Student: What is the target, and where does the binder sit?

Tutor: It is a DUF3221 domain-containing protein from Paenibacillus. The starting site spans the target's helical arginine and glutamates, nearby hydrophobic side chains and its C-terminal stretch. All structures and binding effects here are computational predictions, with no experimental measurements behind them.

Student: The target sequence is: MKIFALLLTVLLTFSGCSSMESEGGAQRTEIIGNVTAEQLLAREPGADIFQWEGLVYLNAEEIEWVQEEELEPGDLVGTIQQVYEQNRPFVDGMATVLPEGTEIYESKPHLGPILLAKKGDTYIKYLALIEG

The starting binder, a nanobody, is: QVQLQESGGGLVQTGGSLRLSCKASGRTSSLKGMAWSRQAPGKQREFVASISWSDGYTYYSGSVKGRFTVSRDNAKETVYLQMNDLKPEDSAVYYCAAKKLNVPGGNLLLYDYWGRGTQVTVSS

Backbone model:
Amino acid sequence: MKIFALLLTVLLTFSGCSSMESEGGAQRTEIIGNVTAEQLLAREPGADIFQWEGLVYLNAEEIEWVQEEELEPGDLVGTIQQVYEQNRPFVDGMATVLPEGTEIYESKPHLGPILLAKKGDTYIKYLALIEG
Amino acid sequence: QVQLQESGGGLVQTGGSLRLSCKASGRTSSLKGMAWSRQAPGKQREFVASISWSDGYTYYSGSVKGRFTVSRDNAKETVYLQMNDLKPEDSAVYYCAAKKLNVPGGNLLLYDYWGRGTQVTVSS
């Protein structure tokens, strides 16, 4: 929904997408919804993410407050179903780094925006990218 | 590692303007973005505006779009919030924040570094 303020040039010409507006483009102001996997990967192609229940979860190893939380796995919420391929839409159950079959758990204590991915005997914290 | 210091808050009449500044110091080369948030008494902390370090894109909450402008001065490692047409509901403590992740939008959970805040009070 957003960049379309940039993209919404609406003359039925085949002059191409670039006709939408070139001047105000230095300042973008989209505020409406959560970050999509495609938006994030456009800026960070190597991002370690997965999508679950419509939300993108990002590897939180570089987020200090998340790493300081003492969390254990709670209930199993699902497993990674497939690895992302660039020519397809990013959908629930898809991950860029986590392998197919990786178990995903709620955190205990329950810390709402965090899920845990099982890696052998340890767990990796992922943070939901929720606008808020 | 990173310290943030806000300045520029104060008392202003409805319809007035203020300019907030936030200076970053320390290991600032790791920063990928900075934001302004605010919190009024009894309310949740609210995203106000952010600016990306890598491409200069800015983001605004709906409540301040058109009235507030975030900008930065790379040479001074300072981010500004120009606040125009202030209303009583803009009264809050305003906090500067910084993050190491290049993620667009206004998710405040991505921010590890926070200033102490500066009070803005808009009188009727």

What holds them together?

Tutor: Mostly the binder's CDR3 loop. Numbering each chain sequentially, binder K100 forms a salt bridge with target E64, while V103, L109 and L110 pack against a hydrophobic patch including target W65, L127 and L129. In CDR2, binder D55 pairs with target R43.

Student: I only have budget for mutations that improve predicted binding. Does G56D+L110I qualify?

Tutor: It qualifies; predicted binding goes up. In CDR3, the branched I110 rests on target I63, where leucine lay against L129. In CDR2, G56 grazed target A26, and D56 has no lasting partner. The pose shifts, bringing binder Y57 onto target I31 and Y59 onto E131, while G106 loses its backbone hydrogen bond to E131. The new seating may explain the gain. Both mutations carry forward.

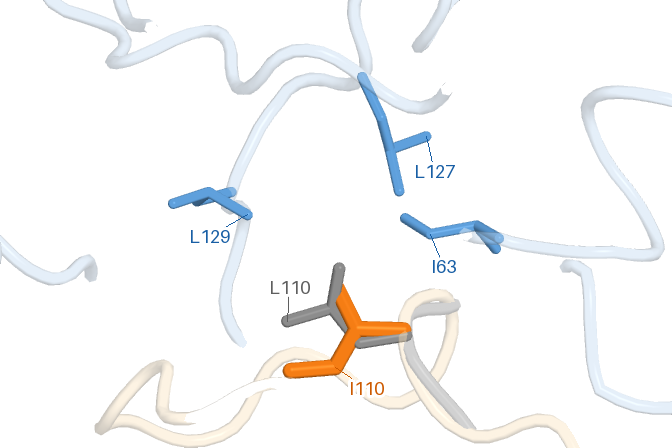
L110I near target I63, L127 and L129, with the old binder laid onto the new pose, the old side chain gray, the new one orange and target residues blue. Throughout, dashed lines are the polar contacts of just the one model drawn; the text follows the consensus of the predictions, so the two can differ.

Student: Describe the predicted binding consequence of K100P+N107S+D112G.

Tutor: Decline, and a steep one. Binder K100 paired with target E64, N107 hydrogen-bonded to the backbone of A128 and I130, and D112 to that of E64. The variant cannot be placed reliably, so its contacts are unknown. Proline removes a charge and restricts the backbone, while glycine loosens it, which could unsettle CDR3.

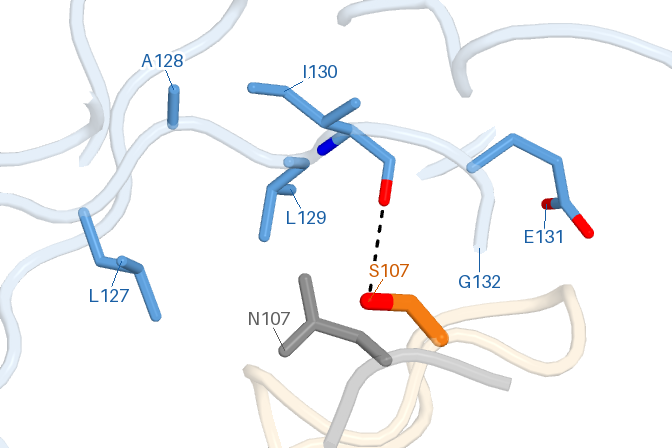
N107S beside target L127 through G132.

Student: If L108F+Y113F were adopted, would it be worth keeping for binding?

Tutor: No, predicted binding declines sharply. In CDR3, F108 lies against target G132 just as leucine did. Y113 only brushed target E64, and phenylalanine, lacking the hydroxyl, makes no stable contact. The pose shifts, restoring binder G106's bond to target E131 but undoing the Y57 and Y59 contacts gained earlier, which may be the real cost.

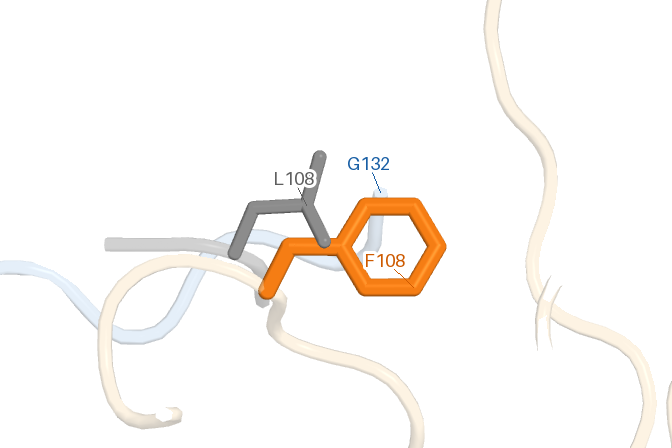
L108F beside target G132.

Student: In the model, does S52D+T58Q+N107S tighten or loosen the complex?

Tutor: It tightens the modelled complex. Binder S52 and T58, in CDR2, had no regular partners. Now D52 forms a salt bridge with target R43, and Q58 packs on R28 and pairs backbone to backbone with Q27 and T29, as neighbouring strands do. The shorter S107 keeps the bond to target I130's backbone but drops the one to A128.

The pose shifts, with binder F47 replacing Y57 on target I31 and Y60 reaching R28. The added charge pair and strand pairing plausibly drive the gain, and N107S is evidently tolerable in this company. All three carry forward.

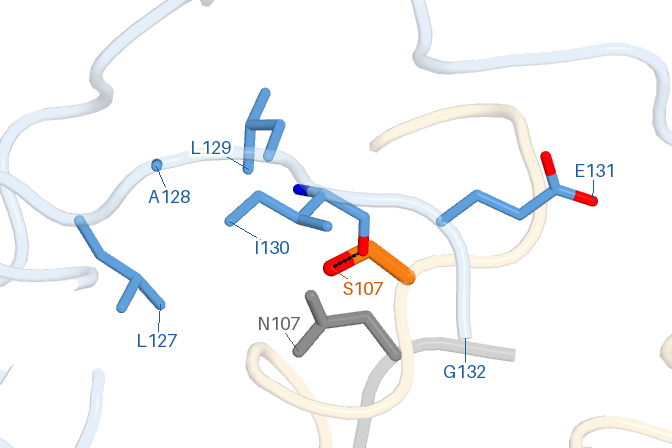
N107S alongside the target stretch from L127 to G132.

Student: Is G106S+L108P+Y113H predicted to bind more tightly than the best design so far?

Tutor: No; predicted binding is much weaker. Binder G106 made a backbone hydrogen bond with target G132, whereas serine engages I31 and E131. P108 still touches G132, but H113 loses tyrosine's hydrogen bond to target E64. Binder S107 and I110 also come off target L129 and I63, suggesting that the altered loop fits the hydrophobic patch less well.

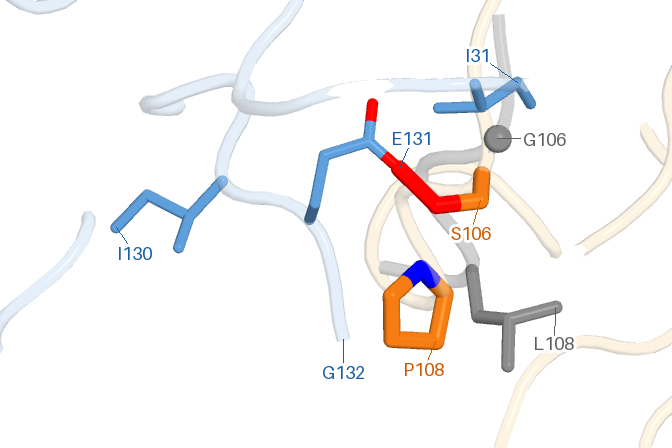
G106S and L108P near target I31, I130, E131 and G132, with the old binder laid onto the new pose.

Student: Does D56K+L109I+D112E earn a place in my budget?

Tutor: It doesn't; predicted binding goes far down. Binder D56 grazed target Q27, and lysine finds no partner. I109 keeps leucine's contacts with target W65, P113 and L127. D112 packed on target I63 and E64 and bonded to the backbone of E64 and W65; the longer glutamate loses all that yet stays near E64's negative charge. That looks costly, though binder Q58 also loses its pairing with target Q27.

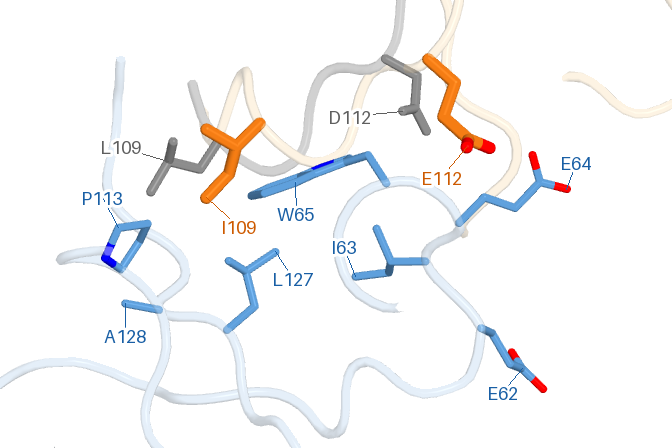
L109I and D112E near target I63, E64, W65, P113 and L127.

Student: What is the predicted effect of L108N+Y113K?

Tutor: Decline. Polar N108 only skims target I130 and G132, where leucine packed on G132. K113 might seem suited to target E64, but it makes no lasting contact and tyrosine's hydrogen bond is gone. Binder K100 loses its salt bridge to E64 too, so an opposite charge nearby does not guarantee a pairing.

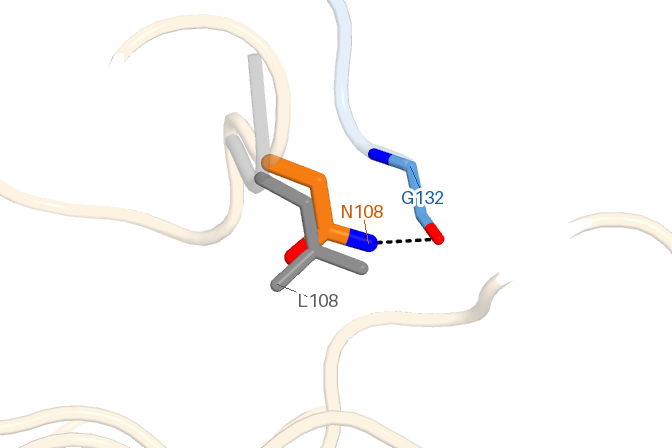
L108N next to target G132.

Student: Would L101F+I110M be worth keeping?

Tutor: No, predicted binding falls a long way. Binder F101 keeps leucine's contacts with target E62 and I63 and adds L58. M110 keeps I63 and adds target L58 and L129. The contacts alone don't explain the loss; perhaps the ring and the longer chain crowd the same patch.

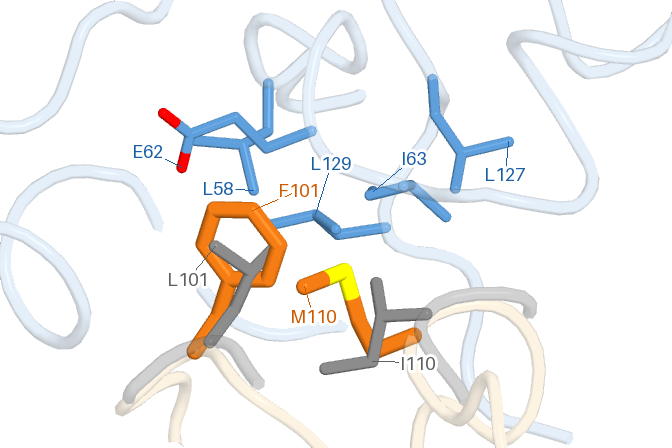
L101F and I110M around target L58, E62, I63 and L129.

Student: Does V103E+D112F tighten or loosen the modelled complex?

Tutor: It loosens it, and the pose is different. Binder V103 packed on target L40 and L129; glutamate instead forms a salt bridge with R43 but sits near the like-charged E44. F112 escapes the repulsion from target E64, keeps a bond to W65 and reaches L129, but leaves I63 and E64. The new salt bridge apparently cannot repay the lost fit.

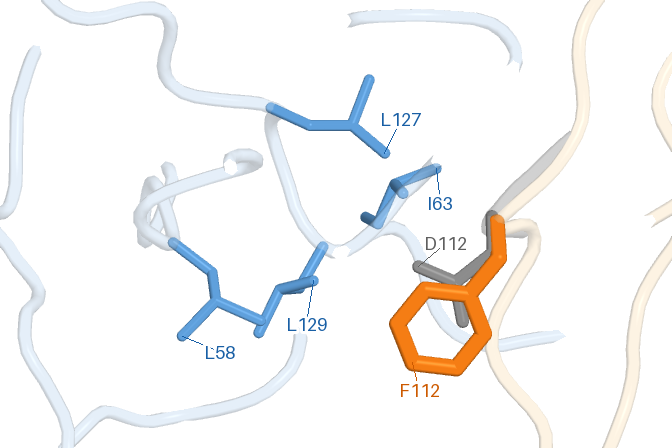
D112F near target L58, I63, L127 and L129, with the old binder laid onto the new pose.

Student: Does Y57S+L109N+I110V bind more tightly than the best design so far, by prediction?

Tutor: Yes, it is predicted to bind more tightly. In CDR2, S57 gives up tyrosine's packing on target Q27 and T29. In CDR3, N109 stops packing on target W65 and P113, keeps L127 and the backbone bond to W65, and adds a hydrogen bond to A128's backbone. V110 still rests on target I63, though binder V103 leaves L40. Asparagine's amide suits an accessible backbone group and may supply the gain, but no variant isolates it. All three carry forward.

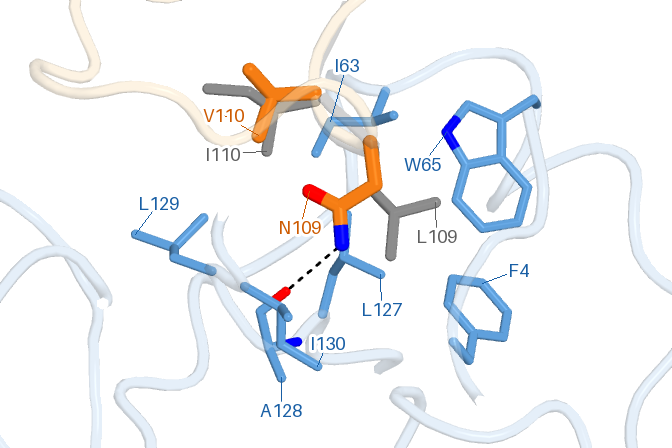
L109N and I110V near target I63, W65, L127, A128 and L129.

Student: Does L101I+L108I+Y113D qualify for my budget?

Tutor: It doesn't; predicted binding goes down. The isoleucines keep the leucines' partners, target E62 and I63 for binder 101 and G132 for 108. D113 loses tyrosine's packing and hydrogen bond with target E64, which would tend to repel it. That is the clearest loss, although the changed branching may also matter.

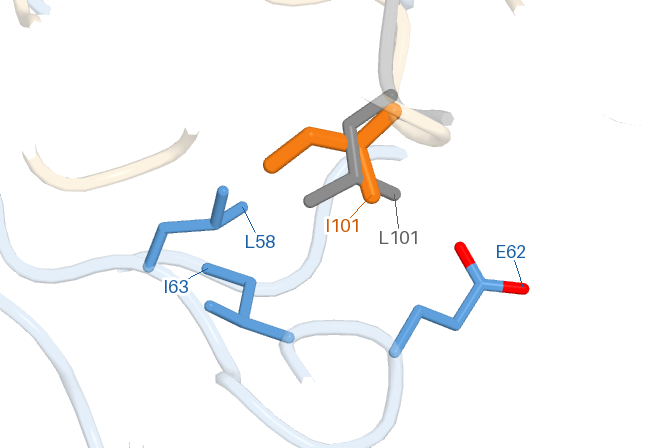
L101I beside target L58, E62 and I63.

Student: Give me a verdict on the predicted effect of D55L+V103I+Y111K.

Tutor: Decline, a large one. Leucine cannot replace binder D55's salt bridge with target R43, and merely brushes G25 to Q27. I103 adds target L40 to valine's L129 contact, while binder 111 hardly touches target W65 as either residue. The lost salt bridge is the likeliest cause, though binder S107 also slips off target L129.

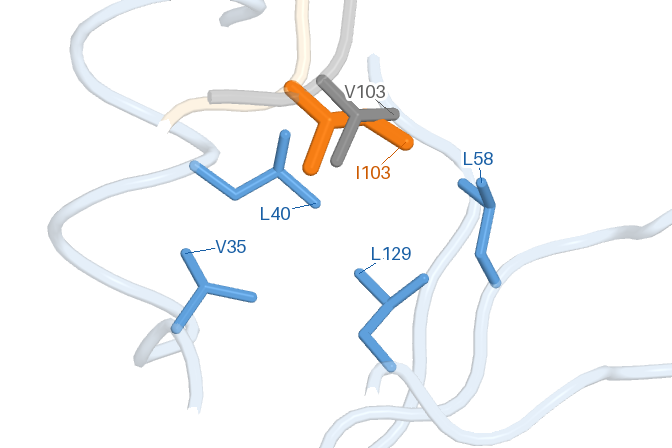
V103I among target V35, L40, L58 and L129.

Student: If L101K+P104V+G106Q were adopted, would it be worth keeping?

Tutor: No, predicted binding drops heavily. Binder K101 keeps target I63, adds L58 and forms a salt bridge with E62. V104 keeps proline's contact with target R43 but trades L40 for I31. Q106 retains the bond to G132 and adds one to I31's backbone. However, binder Q58 loses its pairing with target Q27 and T29, and F47 leaves I31. Local gains in CDR3 seem to come at the expense of the strand pairing.

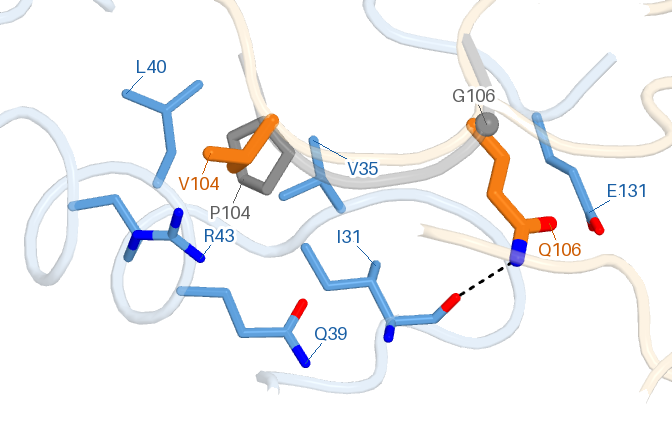
P104V and G106Q near target I31, L40, R43 and E131.

Student: In the model, does P104L+L108I tighten or loosen the complex?

Tutor: It loosens the modelled complex considerably. Binder P104 sat on target L40 and R43; leucine touches V35, Q39 and R43. I108 still meets target G132. Binder N102 stops packing on R43, but other contacts appear, so the size of the loss is not obvious from them. Proline's rigid ring may help hold CDR3 in shape.

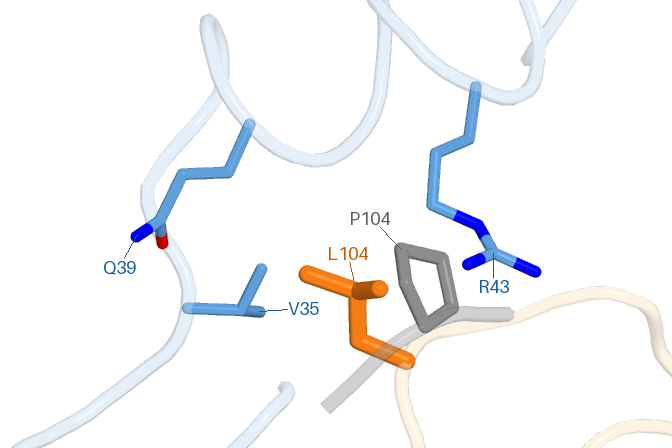
P104L near target V35, Q39 and R43, with the old binder laid onto the new pose.

Student: Is S54D+Q58W+Y59H expected to bind more tightly than the best design so far?

Tutor: No; predicted binding is weaker. In CDR2, D54 only grazes target R43, as serine did. W58 abandons the pairing with target Q27 and T29 to lie on F4. H59 keeps target I31 but loses tyrosine's T29 packing and R43 hydrogen bond. The pose shifts and binder Y60 loses target R28 and T29, so the weakened strand pairing is probably responsible.

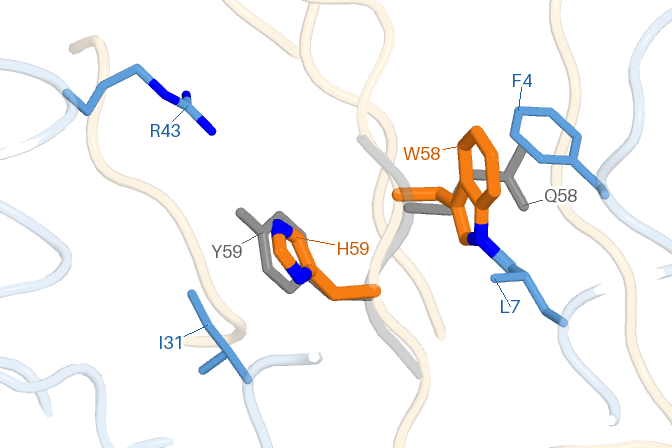
Q58W and Y59H near target F4, L7, I31 and R43, with the old binder laid onto the new pose.

Student: Which design is best overall?

Tutor: The one carrying S52D+G56D+Y57S+T58Q+N107S+L109N+L110V. It is predicted to bind far better than the start, with a confidently modelled interface.

Its sequence is: QVQLQESGGGLVQTGGSLRLSCKASGRTSSLKGMAWSRQAPGKQREFVASIDWSDDSQYYSGSVKGRFTVSRDNAKETVYLQMNDLKPEDSAVYYCAAKKLNVPGGSLNVYDYWGRGTQVTVSS

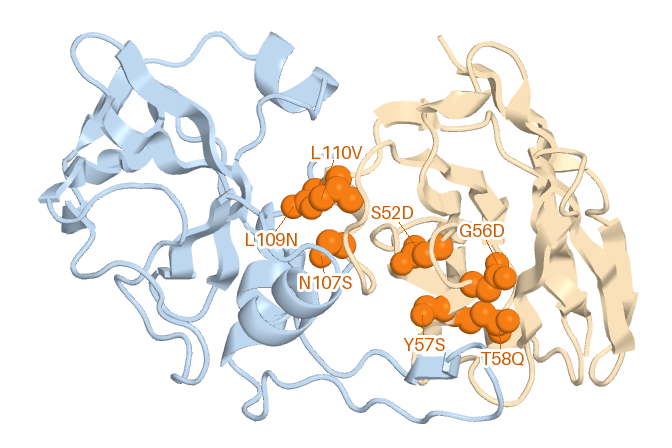
The whole final complex, with the target pale blue, the binder pale orange and side chains that differ from the start shown as orange spheres.

Student: What does this target want from a binder?

Tutor: Since the mutations came in groups, the lessons are inferences. The predictions favor aspartates at binder 52 and 55 for target R43, and backbone pairing from binder Q58 and Y60 along target Q27 to I31, supported by aromatic F47 and Y59. Around target E64 they favor binder K100 for charge, Y113 for its hydrogen bond and the short D112 for reaching the backbone.

Against target L40, I63 and L129, they favor modest hydrophobic side chains: binder L101, V103, P104 and V110. Along the target's C-terminal stretch, they favor binder G106, a small polar residue at 107, L108 and a hydrogen-bonding N109. They disfavor crowding the hydrophobic patch, adding or removing prolines in CDR3, and gaining a salt bridge at the cost of established packing or strand pairing.